Mutating a nanobody against a Microvirga DUF6894 protein

The target was a DUF6894 domain-containing protein from Microvirga: MPRFYFDVRDGAKFMPDDAGVELDSLEAAQRVAAEAAAEAAAKIGQDCLLQDDAQDVRVEVRNEHRQRVLTVTVSLEIHRVEPPPCA

The starting binder was a nanobody, numbered sequentially along its chain: EVQLQASGGGLVQAGGSLRLSCAASGSINSLYTMAWYRQSPGKERELVAKSFGGVTNYADSVKGRFTISNDAAKNTVDLQMNSLKPEDTAVYYCNAFNRFLAMLGDPDGDVWGQGTQVTVSS

Structure prediction before any mutation:
Amino acid sequence: MPRFYFDVRDGAKFMPDDAGVELDSLEAAQRVAAEAAAEAAAKIGQDCLLQDDAQDVRVEVRNEHRQRVLTVTVSLEIHRVEPPPCA
Amino acid sequence: EVQLQASGGGLVQAGGSLRLSCAASGSINSLYTMAWYRQSPGKERELVAKSFGGVTNYADSVKGRFTISNDAAKNTVDLQMNSLKPEDTAVYYCNAFNRFLAMLGDPDGDVWGQGTQVTVSS
């Protein structure tokens, strides 16, 4: 059964997956990566951990040969809106 | 908040069967590895069985005798233990591990239930 490794990049912070998990297919790995990226992004927004006005959360998937096979990125952005100039 | 409650332990004669159940509450999703561990007196806690994404793994000492399964209707993770031996005597613990939350320092990333005693008499 193939093993996949799910590295997480959260701004400047990089957290490699040294152990990996066995999954039936690349499609299963894609679903895990997408859900993990969304969960991490939601946690950052919920806990107000966003350090700047923008931040990316990226899950990078490596196959059993440690080769990157897909990347999932979720972007968080804050845009402050100022009133338009008075006419 | 994730909480786990293990149940189903007891006293059984060698060759008998028991079914342990781990009830989960809170935000458990498909990113969790659900696992059973056990600890005998004077020994370190050891992995018995785990399940992630439909893939199961077992300790060599229990292969063919124990089966881990999920019950989505009951929101439980069960361990069916057959052909029990005296060396299976231990406190059994269920664990839910989400490495992505653990990497973020979230306490819901590594959750343990209270132990349930299994005693196998010869």

All structures and binding outcomes here are predictions from modeled interfaces, not measurements.

The first round tested Asn29Ser in the binder's CDR1 loop, where asparagine hydrogen-bonded to Glu39 on a target helix. Introducing the mutation left predicted affinity about the same. Serine made the same bond, suggesting that either small polar side chain could serve. The starting sequence remained the working design.

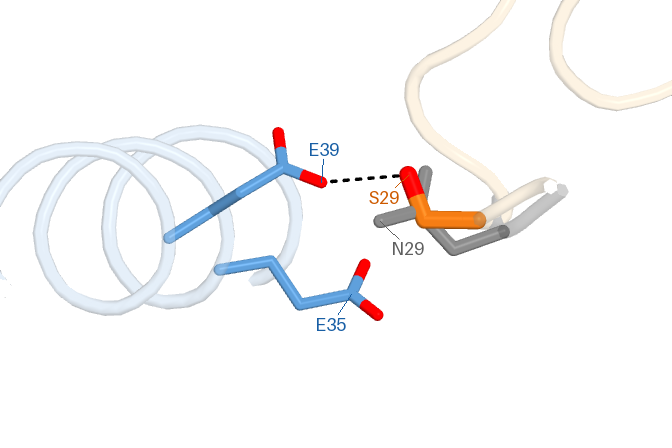
Asn29Ser near target Glu35 and Glu39, with the old side chain in gray, the new one in orange and target residues in blue. Here and below, any dashes link polar atoms that lie close in one sampled model; only those that persist from model to model count as bonds in the text.

Arg99Pro changed a CDR3 arginine that hydrogen-bonded to the backbone of target Phe6 and Pro16, and both packed against and formed a salt bridge with target Asp17. The models pointed to a loss in affinity, and the mutation was dropped. Proline made no lasting contact with the target, and its ring may also have constrained the loop.

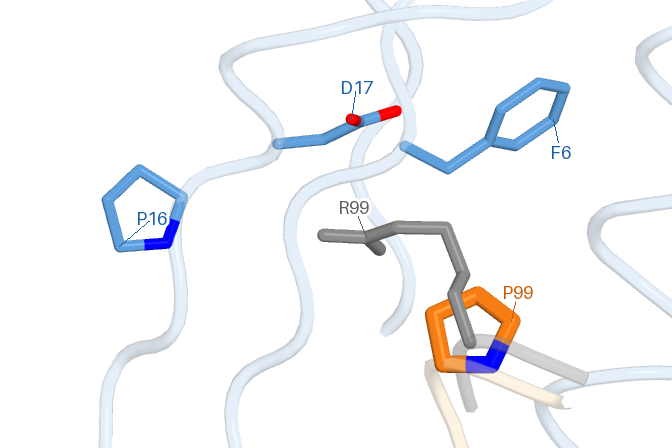
Arg99Pro with target Phe6, Pro16 and Asp17.

Next came Asn98Arg, at a CDR3 residue that hydrogen-bonded to target Glu39. In predicted binding, the working design held a large advantage and was kept. The variant could not be placed reliably on the target. Although arginine complements glutamate in charge, it may have been too long for this position.

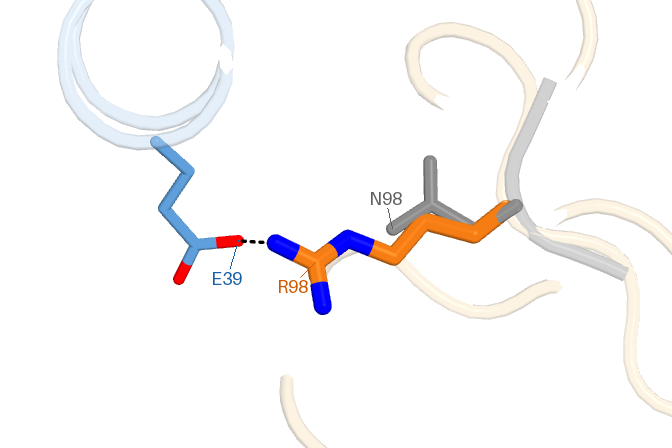
Asn98Arg beside target Glu39.

Leu101Arg replaced a CDR3 leucine that lay against target Glu39. The variant was predicted to perform better and became the working design. Arginine preserved the packing and added a salt bridge to Glu39. Elsewhere, binder Val55 gained contact with target Leu23 and binder Asn57 hydrogen-bonded to target Glu22, while binder Asp106 lost its packing and salt bridge with target Lys43. The new charge pair plausibly helped, but the gain may have depended on these wider shifts.

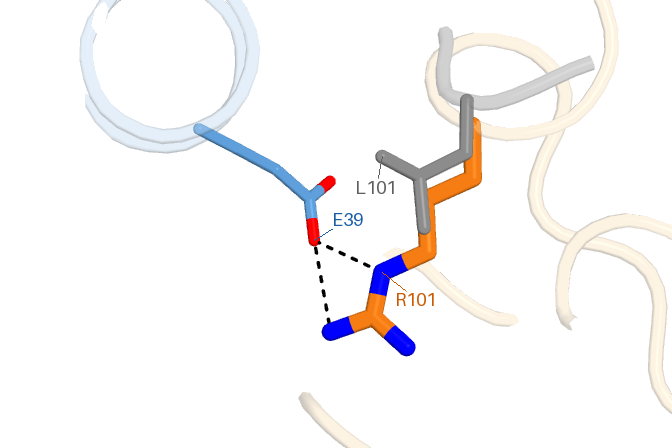
Leu101Arg beside target Glu39.

Arg99Met returned to the arginine that engaged target Asp17 and the nearby backbone. Predicted affinity improved, and the mutation joined Leu101Arg in the working design. Methionine gave up the hydrogen bonds and salt bridge but still packed against Asp17, while binder Met103 gained contact with Asp17 and binder Leu104 with target Met15. A flexible, uncharged chain apparently let the loop settle more closely, outweighing the lost polar interactions.

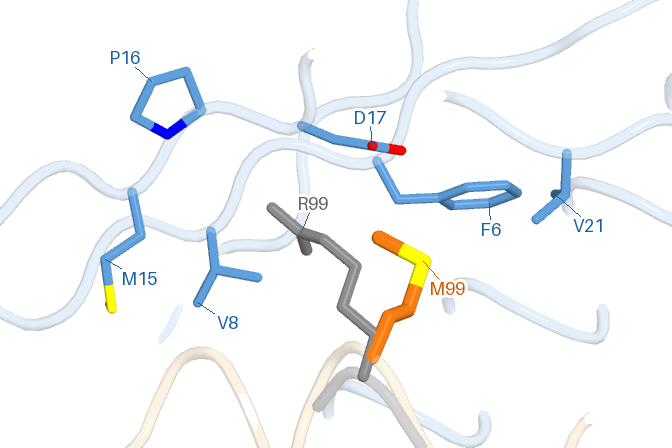
Arg99Met with target Phe6, Val8, Met15, Pro16, Asp17 and Val21.

Arg101Gly removed the binder side chain that packed and paired with target Glu39. Introducing it decreased predicted affinity, so arginine stayed. Glycine had no stable contact with the target, and the loss of both packing and charge pairing was the likely cost.

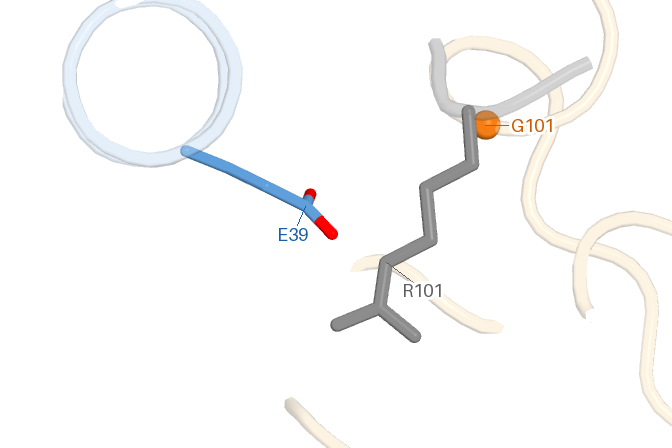
Arg101Gly beside target Glu39.

Leu31Lys altered a CDR1 leucine resting on the target's helical residues Val32, Glu35, Ala36 and Glu39. The prediction was a large loss in affinity, and the mutation was rejected. No dependable binding arrangement emerged. The neighboring glutamates might seem to invite a positive charge, but leucine probably supplied a close nonpolar fit that lysine could not reproduce.

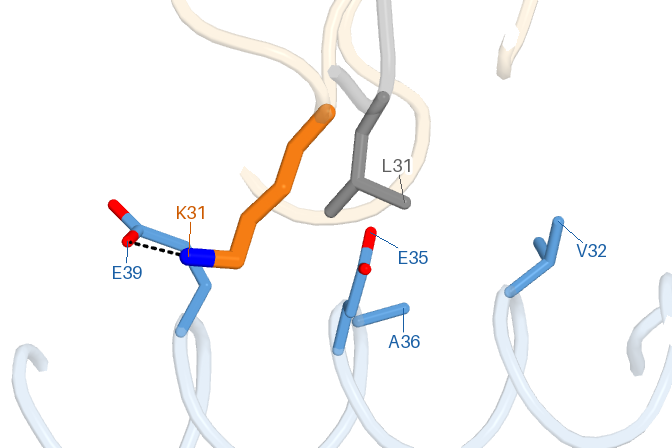
Leu31Lys with target Val32, Glu35, Ala36 and Glu39.

Arg101Gln put a neutral amide in place of the arginine that lay along target Glu39 and formed a salt bridge with it. The comparison of predicted binding favored the working design. Glutamine hydrogen-bonded to Glu39 but no longer packed against it, so a hydrogen bond alone seemed a poor substitute.

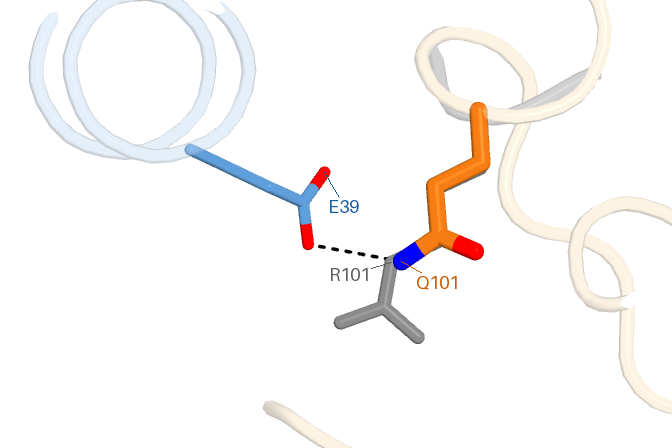
Arg101Gln beside target Glu39.

Phe100Pro changed the CDR3 ring that touched Phe6 and Val8 in the target's strand region and Val32 and Ala36 on its helix. The variant was predicted to perform far worse than the working design and was discarded. Its position on the target was uncertain. Phenylalanine probably anchored the loop in this hydrophobic patch, although proline's effect on the backbone could also have contributed.

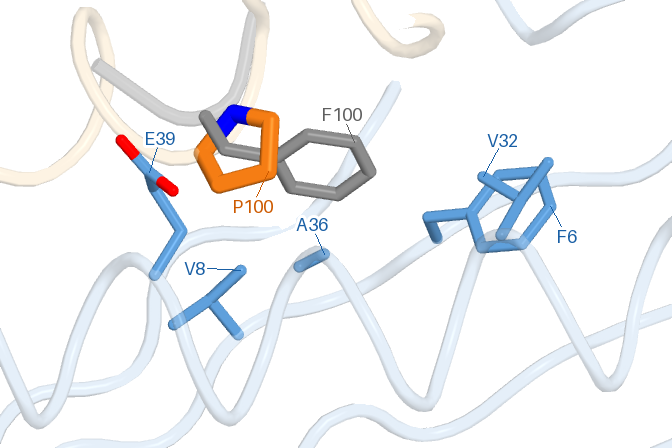
Phe100Pro with target Phe6, Val8, Val32, Ala36 and Glu39.

In CDR2, Val55His replaced a valine that contacted Met1, Glu22 and Leu23 in the target's loops. Predicted affinity diminished, and valine was retained. Histidine still touched Met1 and both packed against and hydrogen-bonded to target Asp24, but it left Glu22 and Leu23, and binder Asn57 lost its bond to Glu22. The new hydrogen bond apparently did not repay what the larger ring displaced.

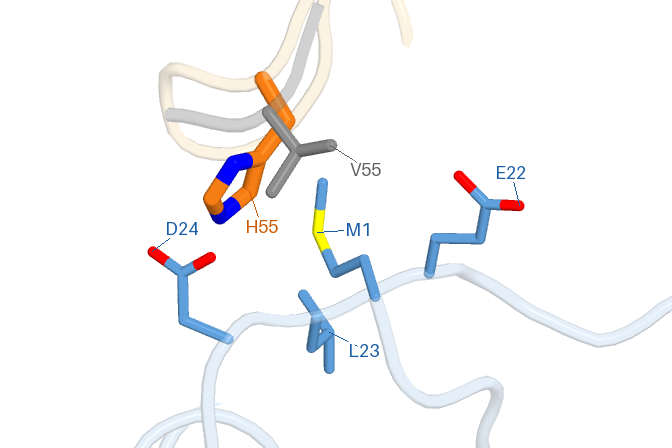
Val55His with target Met1, Glu22, Leu23 and Asp24.

Met103Tyr exchanged a CDR3 methionine that lay across target Val8, Met15 and Asp17. Introducing tyrosine lowered predicted affinity, and the working design stood. Only the contact with Met15 survived, suggesting that a rigid ring could not follow this surface as a flexible chain did.

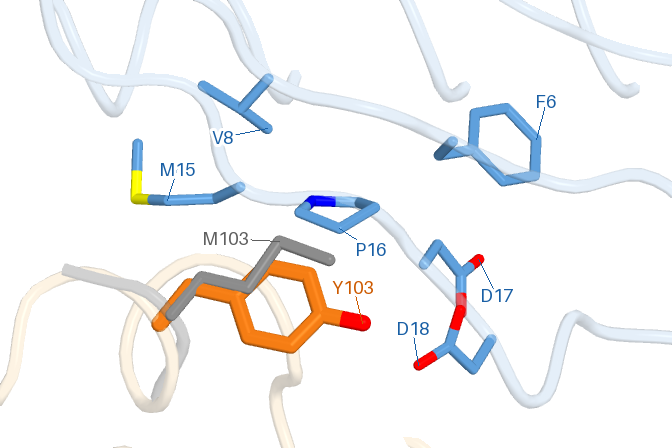
Met103Tyr with target Phe6, Val8, Met15, Pro16, Asp17 and Asp18.

Phe52Leu altered the CDR2 phenylalanine seated on target Val21, Leu23 and Val32. The models indicated a large loss in affinity, so phenylalanine stayed. They offered no convincing placement for the variant. Because leucine is also hydrophobic, this patch probably called for the size or flat shape of the aromatic ring.

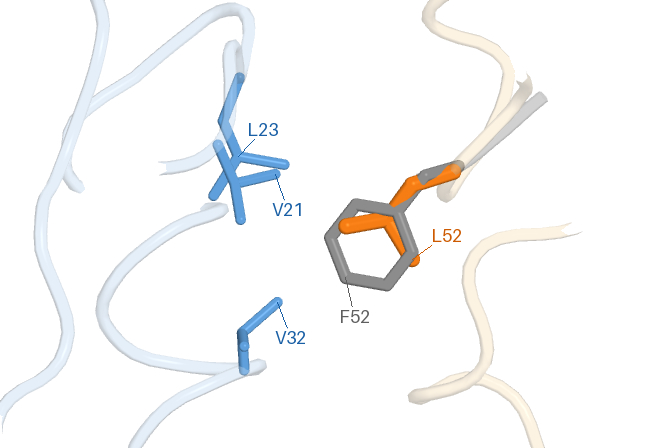
Phe52Leu with target Val21, Leu23 and Val32.

Met103Ser shortened the binder side chain spanning target Val8, Met15 and Asp17. The advantage in predicted binding again went to the working design. Serine only grazed Met15. Taken with the tyrosine result, this suggested that the position needed both reach and flexibility.

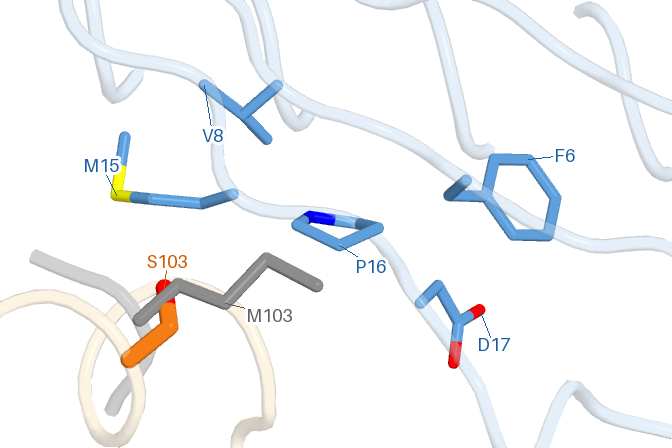
Met103Ser with target Phe6, Val8, Met15, Pro16 and Asp17.

Gly53Trp placed a large side chain at a CDR2 position that had made no persistent contact with the target. The variant was predicted to bind better and became the working design, carrying Arg99Met and Leu101Arg with it. Tryptophan packed against target Leu23, Arg31, Val32 and Glu35. Its broad ring probably filled unused space, extending the hydrophobic contact around binder Phe52 onto the target's helix.

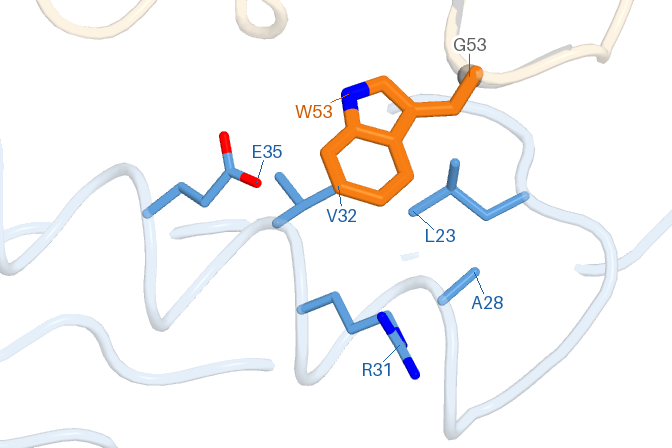
Gly53Trp with target Leu23, Ala28, Arg31, Val32 and Glu35.

Leu31Pro revisited the CDR1 leucine, which now touched target Glu35, Ala36 and Glu39. Predicted affinity fell sharply, and the mutation was not kept. The modeling found no reliable bound arrangement. Proline may have lacked leucine's reach toward the helix, distorted the binder's loop, or both.

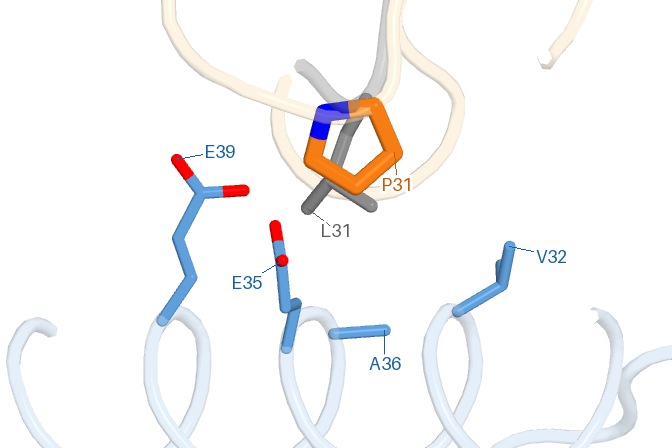
Leu31Pro, overlaid on the earlier design's pose, with target Val32, Glu35, Ala36 and Glu39.

Arg101Leu restored the original residue in place of the arginine paired with target Glu39. Introducing it left predicted affinity essentially unchanged, and the working design kept arginine. Leucine packed against Glu39, and binder Asp106 regained its packing and salt bridge with target Lys43, perhaps trading one charge pair for another. The contacts did not explain why arginine's earlier advantage had disappeared. What arginine and leucine shared, and glycine and glutamine lacked, was packing against Glu39.

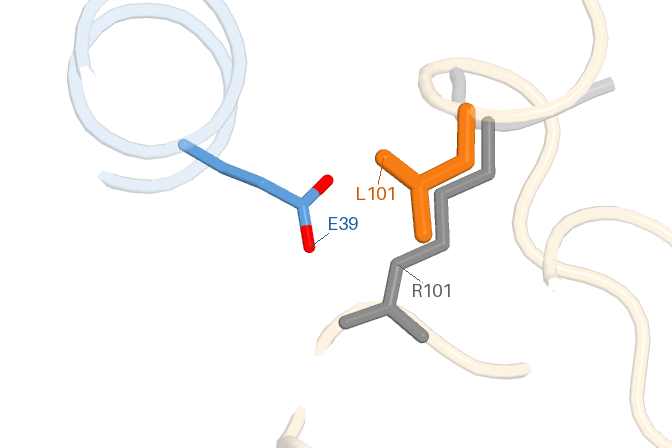
Arg101Leu beside target Glu39.

Leu104Phe enlarged a CDR3 residue that touched target Met15 and Lys43. The models suggested no real difference in affinity, so leucine remained. Phenylalanine kept Met15, left Lys43 and reached target Val8 and Asp10, apparently exchanging one set of contacts for another of similar value.

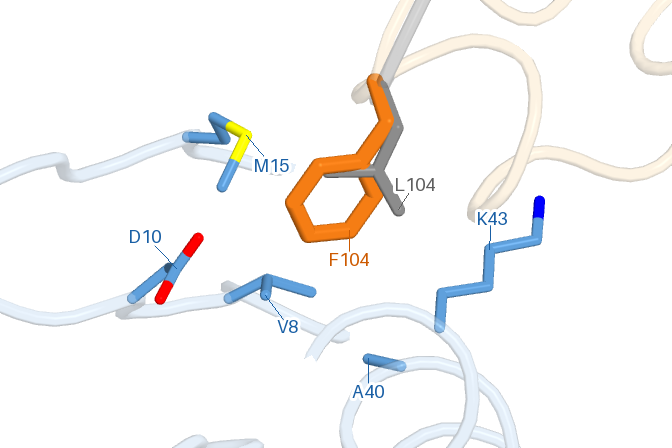
Leu104Phe with target Val8, Asp10, Met15, Ala40 and Lys43.

Leu31Phe put an aromatic ring where the binder's leucine met target Glu35, Ala36 and Glu39. Predicted binding favored the working design by a wide margin. The variant had no well-defined placement on the target. With lysine and proline faring similarly, the site seemed to select for leucine's size and shape, beyond simple hydrophobicity.

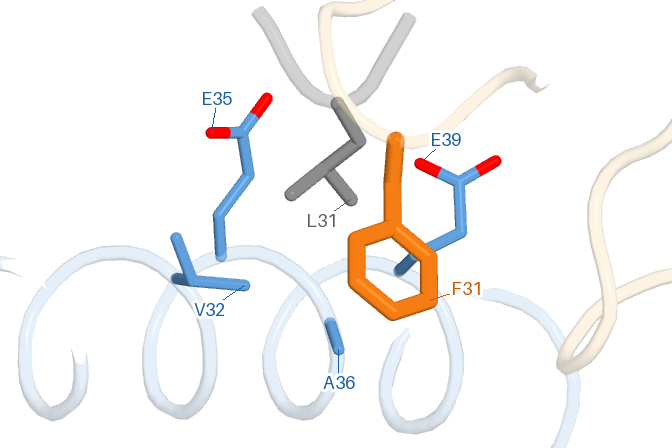
Leu31Phe with target Val32, Glu35, Ala36 and Glu39.

Met99Phe replaced the binder methionine that packed against target Asp17. The variant was predicted to perform worse than the working design and was set aside. Phenylalanine still touched Asp17, but binder Met103 no longer did. The stiff ring may have disturbed the neighboring packing that methionine allowed.

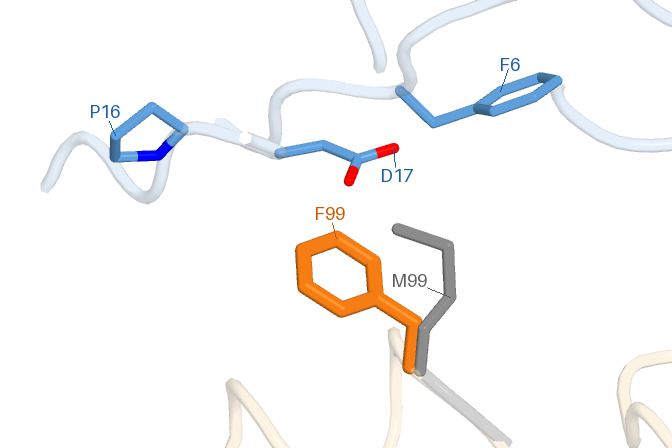
Met99Phe with target Phe6, Pro16 and Asp17.

The best design overall was Gly53Trp + Arg99Met + Leu101Arg. It was predicted to bind far better than the starting nanobody, although confidence in its modeled interface was only moderate.

Its sequence was: EVQLQASGGGLVQAGGSLRLSCAASGSINSLYTMAWYRQSPGKERELVAKSFWGVTNYADSVKGRFTISNDAAKNTVDLQMNSLKPEDTAVYYCNAFNMFRAMLGDPDGDVWGQGTQVTVSS

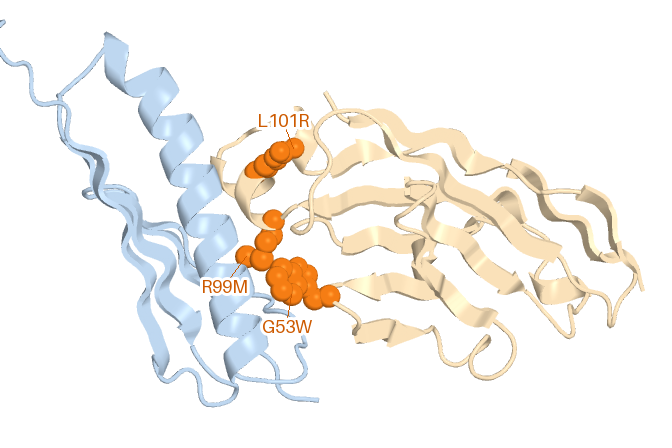
The whole final complex, with the target in pale blue, the binder in pale orange and side chains that differ from the start as orange spheres.

For this target, the predictions favored a closely fitted, largely hydrophobic center. Binder Phe100 covered target Phe6, Val8, Val32 and Ala36, while aromatic residues at binder positions 52 and 53 covered the surface around target Leu23 and Val32. Leucine at binder position 31 fitted the helix better than any replacement tried. Flexible methionines suited binder positions 99 and 103, near target Asp17, and compact valine was preferred to histidine at 55.

Around that center, the predictions allowed more choice. Binder position 101 favored a side chain that packed against target Glu39, with arginine and leucine ultimately comparable. Position 29 accepted asparagine or serine as a hydrogen-bond partner for the same glutamate, and position 104 accepted leucine or phenylalanine. The predictions argued against proline at binder positions 31, 99 and 100, aromatic rings at 31, 99 and 103, and smaller side chains at 52 and 103. They also argued against adding a positive charge merely because an acidic target residue lay nearby, as at binder positions 31 and 98, where fit appeared to matter more than charge.